Designing a minibinder for an Acidilobales rubrerythrin domain protein

The starting design is an 87-residue minibinder whose three helices rest against a mostly helical surface of its target, a rubrerythrin diiron-binding domain-containing protein from Acidilobales.

Target sequence: MSSYKFEDRRRLVSYFKNEAKREINYSDDVRKTSNNSINPIVKLIMEAVSQDSIKHSKIYETMSLIIENPQLITEKESEMVLDDMKRHIENEKESIEELNNLLKDKAIQDDKPLKFLIEMLLRDEKLHHAMLSDLYNILIKNITLTERDIWDQIWKDSMYHGTPGG

Starting binder: MDELIDRAEASGSPIVQIVLRLMYYVDFQIVNTEKRIAALEAGEEPEPWKFEEPPGDTLEENREFLAVNQRMMPKLVAKAERLLAAE

Modelled complex:
């Protein structure tokens, strides 16, 4: 018997897979516009948007993958990876500080194209820092052990055709 | 099933939320293993398995994996029902 709730999640996976393909197509279309422009700022912004669309495609693919297999619920992340994530988070914080200091320079403030590009970098670094920090905080929680215990019990009961477990 | 899932979604119990997530995961394992079996029956190369360990290389191994997951679902459903009844 089918479930509308299960079907909705399957449709969500298909939606994200399709959105990932659409982002690649959009990236290609944006590059065509860039190739037709003679304005170097237009070319740069179009290339930046094109590359961001490729990143969006990867995000959609990853969302599809984690819905089908929520690996965050089955495995504790290694201490080496967690330590490396902490280092990367600090590097992003340092980059944000450096960009903020650069924006204090009057030569930068008076050069609108440079200021615009530095502000783009700053928004990107703040996003990366927020995303890594949020993920790190999720990974250090010990919620996975309880899920593993429930999985192991149900799996064991299901392998041997045993009496239904409680 | 949909009424059970609605109750589970509304529950504030962390354990109920874990059981619900496992029900969704088992459903996807069933769907993906069915696709893999269909490819193997057709003599085709199945899509790469996207998770840590594939069910196996043979049709028999994949059918056993499917059967285990099919038996898991009613047990997860029963566990969710018991937990919700205790609220």

The binder's first helix meets target S3 through F6, its second stretches from target R10 to W151, and its third lies along target I150 through H161. All structures and outcomes here come from computation, and none has been checked in the laboratory. Edits always name binder residues, and each mutant is compared with its parent, the best design so far.

1. What happens when D2A removes a first-helix acid that hydrogen-bonds to target S3 and the backbone of Y4 and K5, while I15L alters a residue grazing target T146 and I150? The mutant is predicted to bind worse. It cannot be placed reliably, perhaps because alanine's side chain makes no hydrogen bonds.

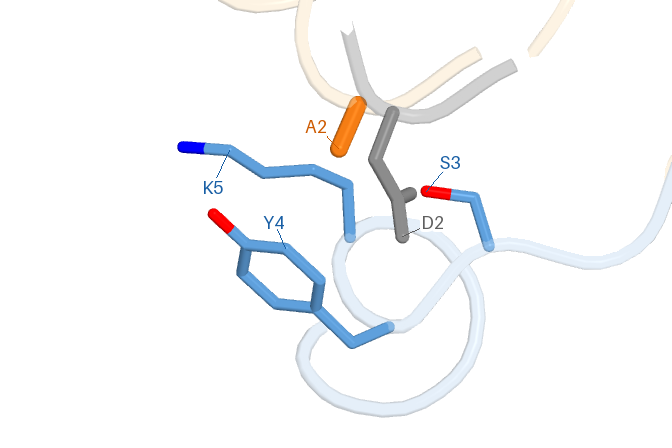
D2A beside target S3, Y4 and K5, with the old side chain gray, the new one orange and target residues blue. These views use one predicted model apiece and draw its polar contacts as dashes; the text goes by what most predictions agree on, which may be fewer bonds.

2. What about I18P, in the second helix against target T146, E147 and I150, plus V68I, in the third against target W155, S158 and M159? Predicted binding is about the same, so the parent stays. Proline loses target I150, while isoleucine keeps valine's partners, suggesting some tolerance at both sites.

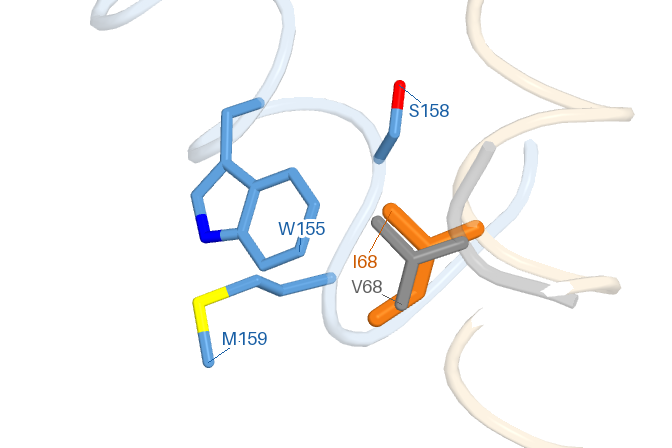
V68I beside target W155, S158 and M159.

3. Binder D27 touches target F6 and forms a salt bridge with R10. Binder F28 nestles among target R9, R10, V13, I67 and E68, and binder F51 reaches from a loop to target L65, E68 and N69. How do D27K, F28A and F51Y fare alongside D2S? They are predicted to weaken binding. No dependable arrangement emerges; lysine may repel target R10, and alanine may leave a cavity.

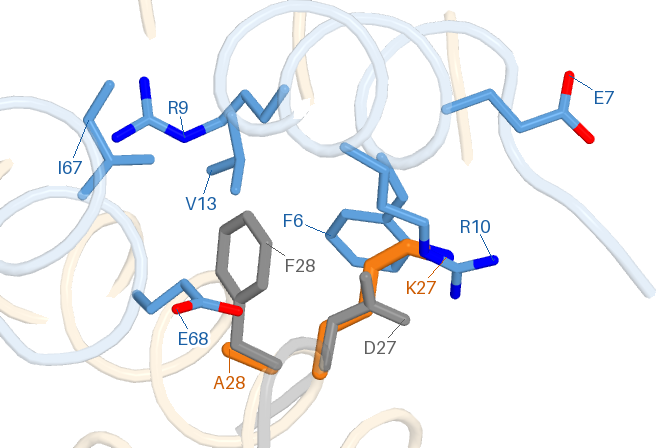
F28A and D27K near target F6, R10, V13 and I67.

4. How does lengthening the first-helix acid with D2E work out when M73G also removes a side chain touching target F6? This mutant is expected to be a weaker binder. Its position is uncertain, but glutamate may overshoot aspartate's hydrogen bonds, and glycine may loosen the third helix.

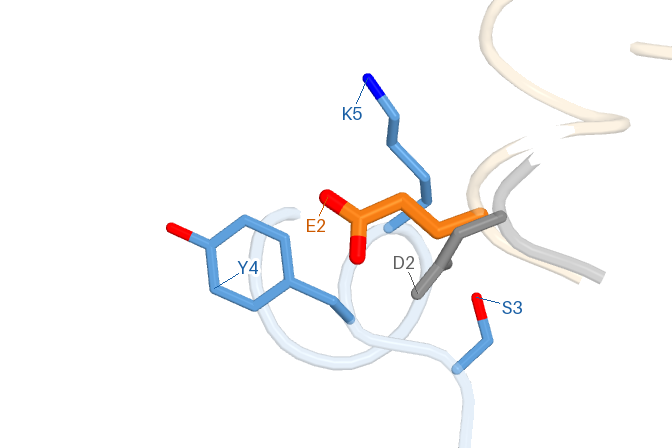
D2E beside target S3, Y4 and K5.

5. What if D27I makes the partner of target R10 hydrophobic, while F51H puts a polar ring near target L65? The pair is predicted to impair binding. Without a trustworthy placement, the lost salt bridge is only a plausible cause.

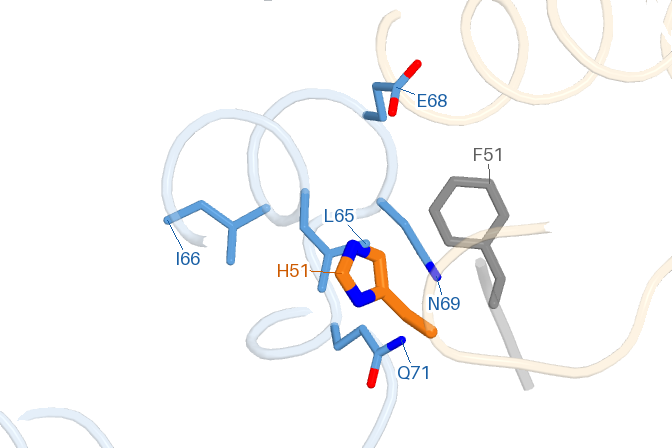
F51H near target L65, E68 and N69.

6. What follows when F51G removes that loop ring altogether, with V68I again facing target W155? Little change in binding is predicted, and the parent remains. Glycine just brushes target N69, isoleucine keeps valine's contacts, and binder Y25 gains a hydrogen bond to target Q71. The ring appears dispensable.

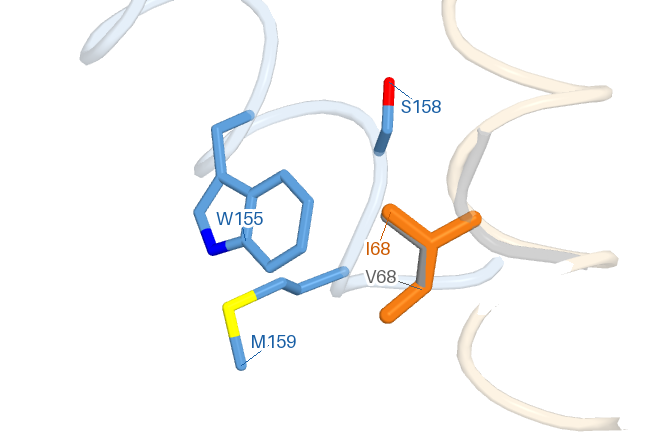
V68I with target W155, S158 and M159.

7. How does V68I fare with L22Y, which replaces a second-helix leucine lying against target I150 and W151? The mutant is predicted to bind more tightly and becomes the parent. Tyrosine keeps target W151 and hydrogen-bonds to Q71, while isoleucine has no consistent partner. The new hydroxyl may explain the gain, though it is not tested alone.

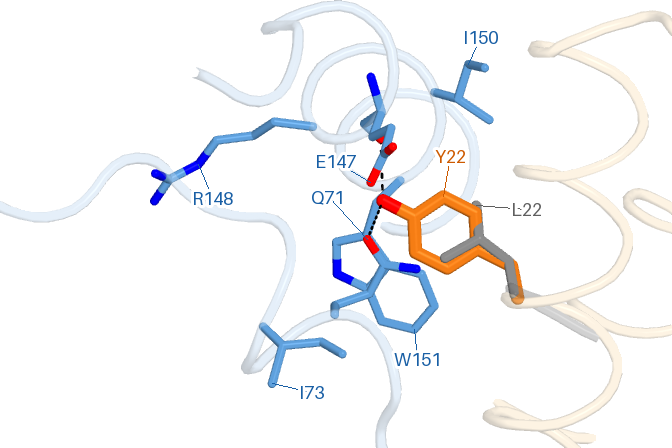
L22Y near target Q71, I150 and W151.

8. What comes of enlarging that tyrosine with Y22W, together with I5T beside target K5 and F6, F28Y against target V13 and I67, and L76F at the edge of target I154? Binding is predicted to be far weaker. The binder has no clear placement; three larger side chains may crowd the interface, and threonine offers less hydrophobic surface.

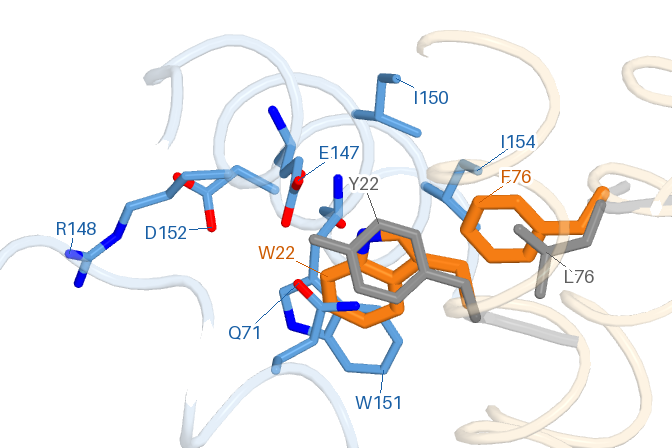
Y22W and L76F near target Q71, W151 and I154.

9. What if D2P replaces the acid bonded to target S3, while R71Y replaces a third-helix arginine hydrogen-bonded to target H161? The mutant is predicted to bind much more weakly. Its contacts are unresolved, but it may have lost polar anchors on two helices at once.

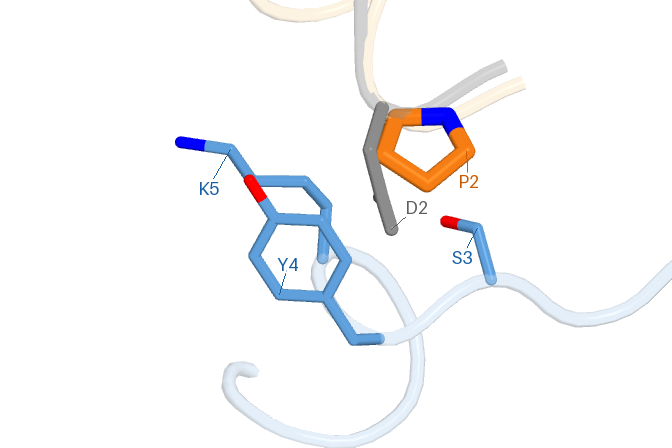
D2P beside target S3, Y4 and K5.

10. How does the second helix respond to Y25L, beside target N69, and D27M, opposite target F6 and R10? These edits are predicted to impair binding severely. No convincing fit appears, and methionine's inability to form the salt bridge is one likely reason.

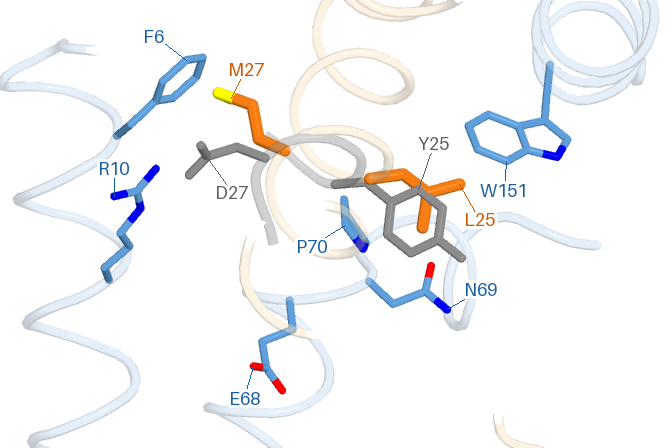
Y25L and D27M near target F6, R10, N69 and W151.

11. What happens when two acids turn aromatic, through D2F beside target S3 and E52Y in the loop skimming target N69? The result is expected to be a much weaker binder. Its placement is unreliable, and suspicion again falls on the missing hydrogen bonds of binder D2.

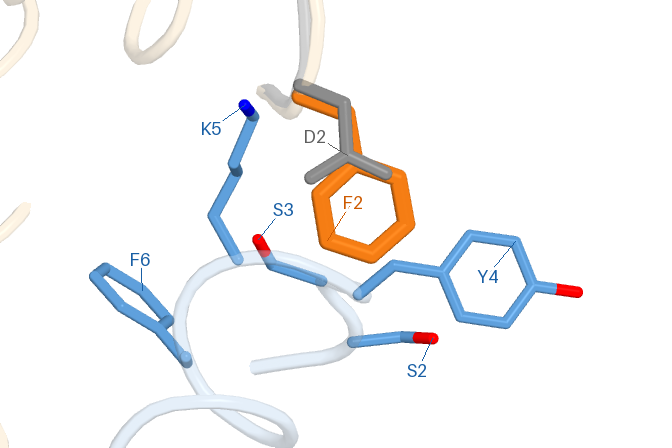
D2F near target S3, Y4, K5 and F6.

12. What about trading two rings for smaller residues, with F28L near target R9 and V13 and F51G against target L65 and E68? Predicted binding hardly changes, so the parent is kept. Leucine retains all of phenylalanine's partners except target R9, and glycine only grazes target N69. A medium hydrophobic side chain seems enough at binder position 28.

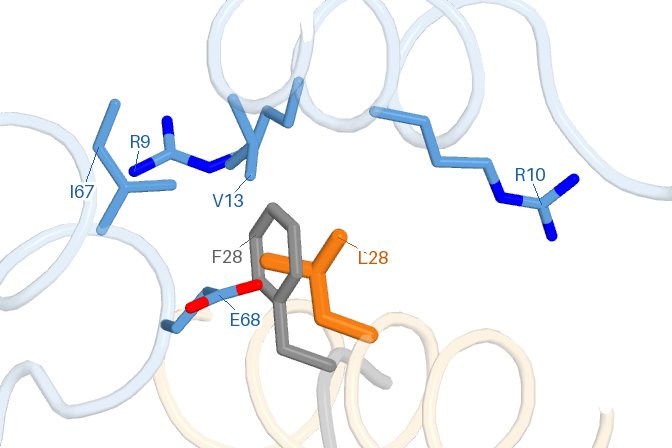
F28L among target R9, R10, V13, I67 and E68.

13. What if Y25A trims the ring touching target N69, while E53N neutralizes a loop residue with no lasting target contact? The pair is predicted to strengthen binding, and both edits carry forward. Alanine meets target P70 and W151, asparagine reaches target W155, and binder Y22 hydrogen-bonds to target T74. Either a closer helix fit or the added loop contact could be responsible.

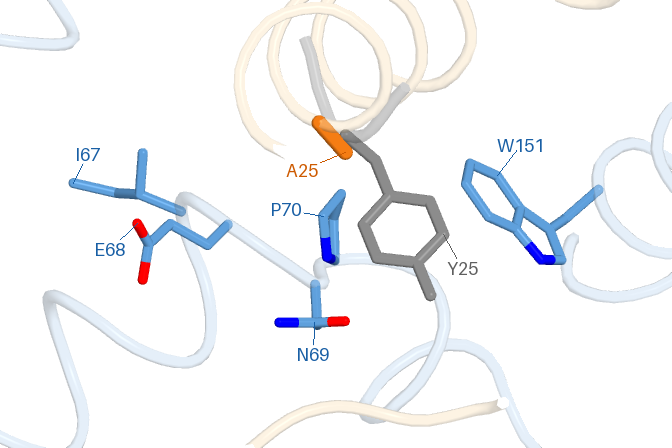
Y25A near target N69, P70 and W151.

14. Binder Y22 now hydrogen-bonds to target T74 and the backbone of E147. How does Y22L fare with Q29R, which changes a residue lightly touching target N69, Q71 and W151? The mutant is predicted to bind worse. Leucine contacts target I150 and W151, and arginine also meets W151. Losing tyrosine's bonds may outweigh a salt bridge gained between binder R21 and target E147 in this combination.

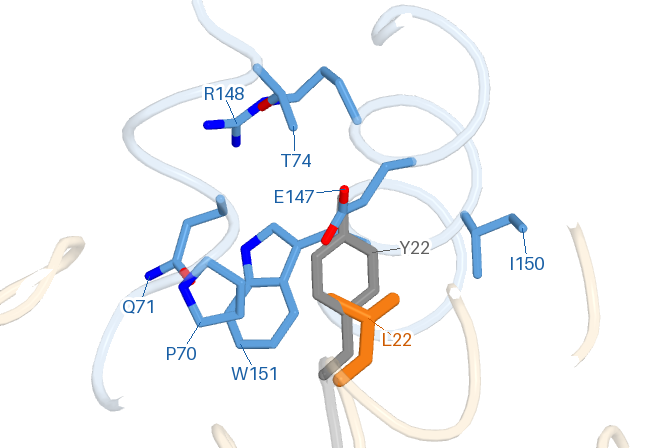
Y22L near target T74, E147, I150 and W151.

15. And if Y22L comes instead with I18T, at a position touching target E147? Weaker binding is predicted again. Both new side chains contact target E147, but binder E52 and N53 lose target L72 and W155, respectively, so a less engaged loop may contribute.

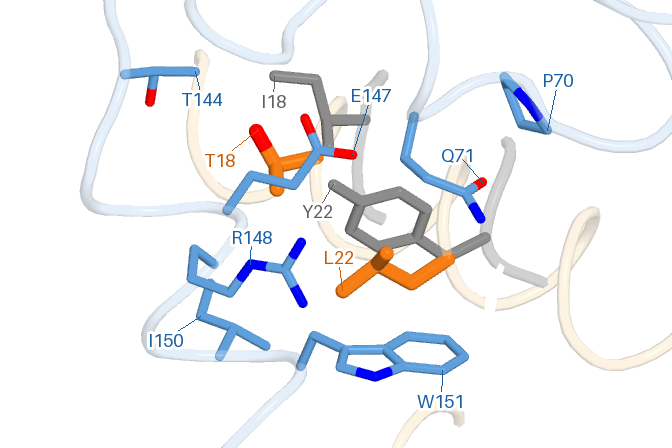
Y22L and I18T near target E147, I150 and W151.

16. What if the tyrosine stays and I18T accompanies F65M, which replaces a third-helix ring against target W155? This mutant is predicted to bind far worse. The binder shifts, threonine moves to target I150, methionine finds no stable partner, and binder Y22 loses its hydrogen bonds. The shift probably matters more than any single contact.

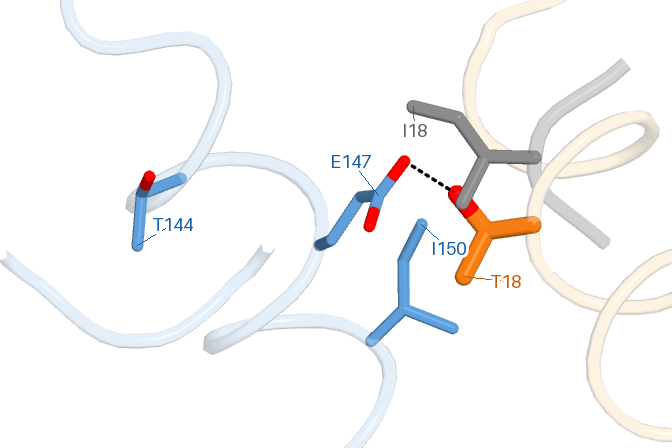
I18T near target T144, E147 and I150.

17. How do Y22L and F65M behave together, replacing the rings beside target W151 and W155? They are predicted to improve binding, and the mutant becomes the parent. Leucine contacts target E147, I150 and W151, methionine keeps target W155, and binder R21 pairs with target E147. Each edit fared poorly with other partners, and the contacts do not clearly explain the reversal.

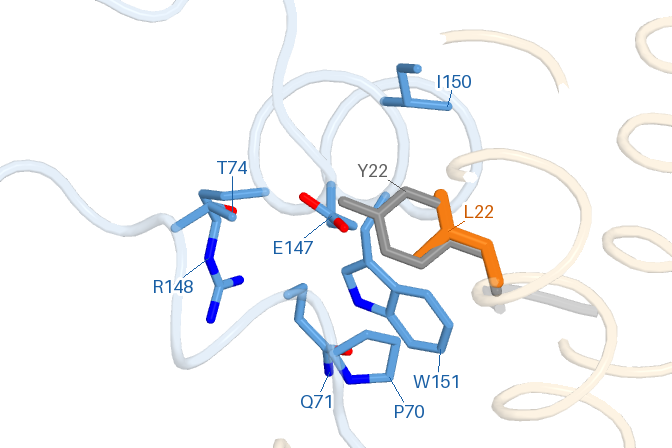
Y22L beside target E147, I150 and W151.

18. What happens when this parent takes I18T against target T146 and E147, Q29R against target W151, and A8L and P74D at sites with no persistent target contact? The mutant is expected to be a stronger binder, and all four edits are kept. Their contacts are unchanged, while binder M72 gains a backbone hydrogen bond to target S158. Removing proline might regularize the third helix, but no edit can be singled out.

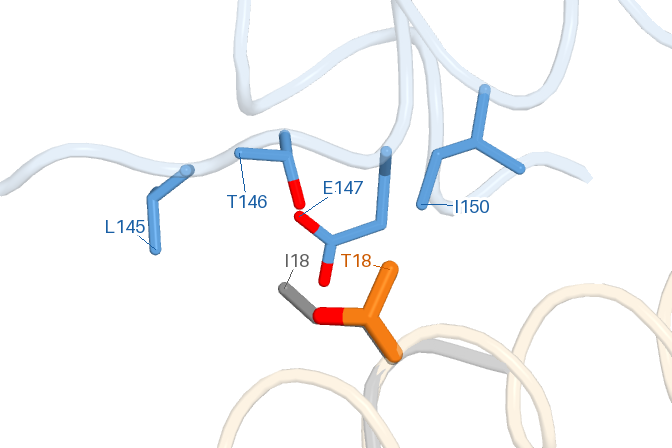
I18T near target T146, E147 and I150.

This last mutant is the best overall and is predicted to bind far better than the starting design, with a confidently modelled interface. It carries A8L, I18T, Y25A, Q29R, E53N, F65M, V68I and P74D, with leucine restored at position 22.

Final binder: MDELIDRLEASGSPIVQTVLRLMYAVDFRIVNTEKRIAALEAGEEPEPWKFENPPGDTLEENREMLAINQRMMDKLVAKAERLLAAE

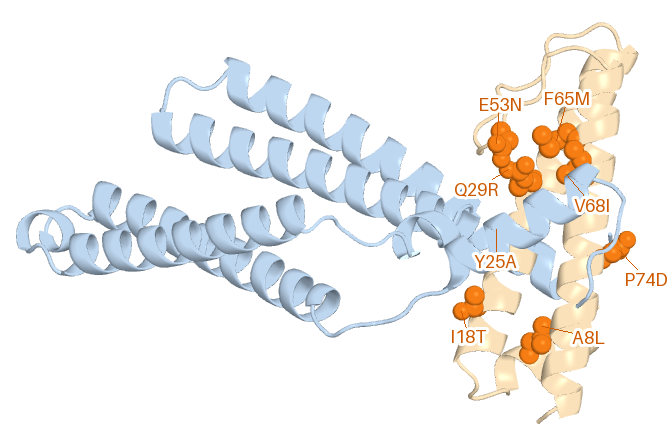
The final complex, with the target pale blue, the binder pale orange and side chains that differ from the start as orange spheres.

The predictions favor a binder with polar anchors around a hydrophobic center. Binder D2 hydrogen-bonds near the target's N-terminus, binder D6 and E9 pair with target K5, binder D27 with target R10, and binder R21 with target E147. Hydrophobic side chains at binder positions 22, 26, 65, 68 and 72 cover target W151 and W155, while phenylalanine or leucine suits binder position 28. Small alanine at binder position 25 is favored together with neutral asparagine at 53.

The predictions argue against replacing binder D2 or D27: every such mutant fares worse, although each carries other edits too. Enlarging several interface residues at once also looks risky. Binder positions 18, 22, 29 and 65 are best judged in combination, since the same edits appear in both predicted gains and predicted losses.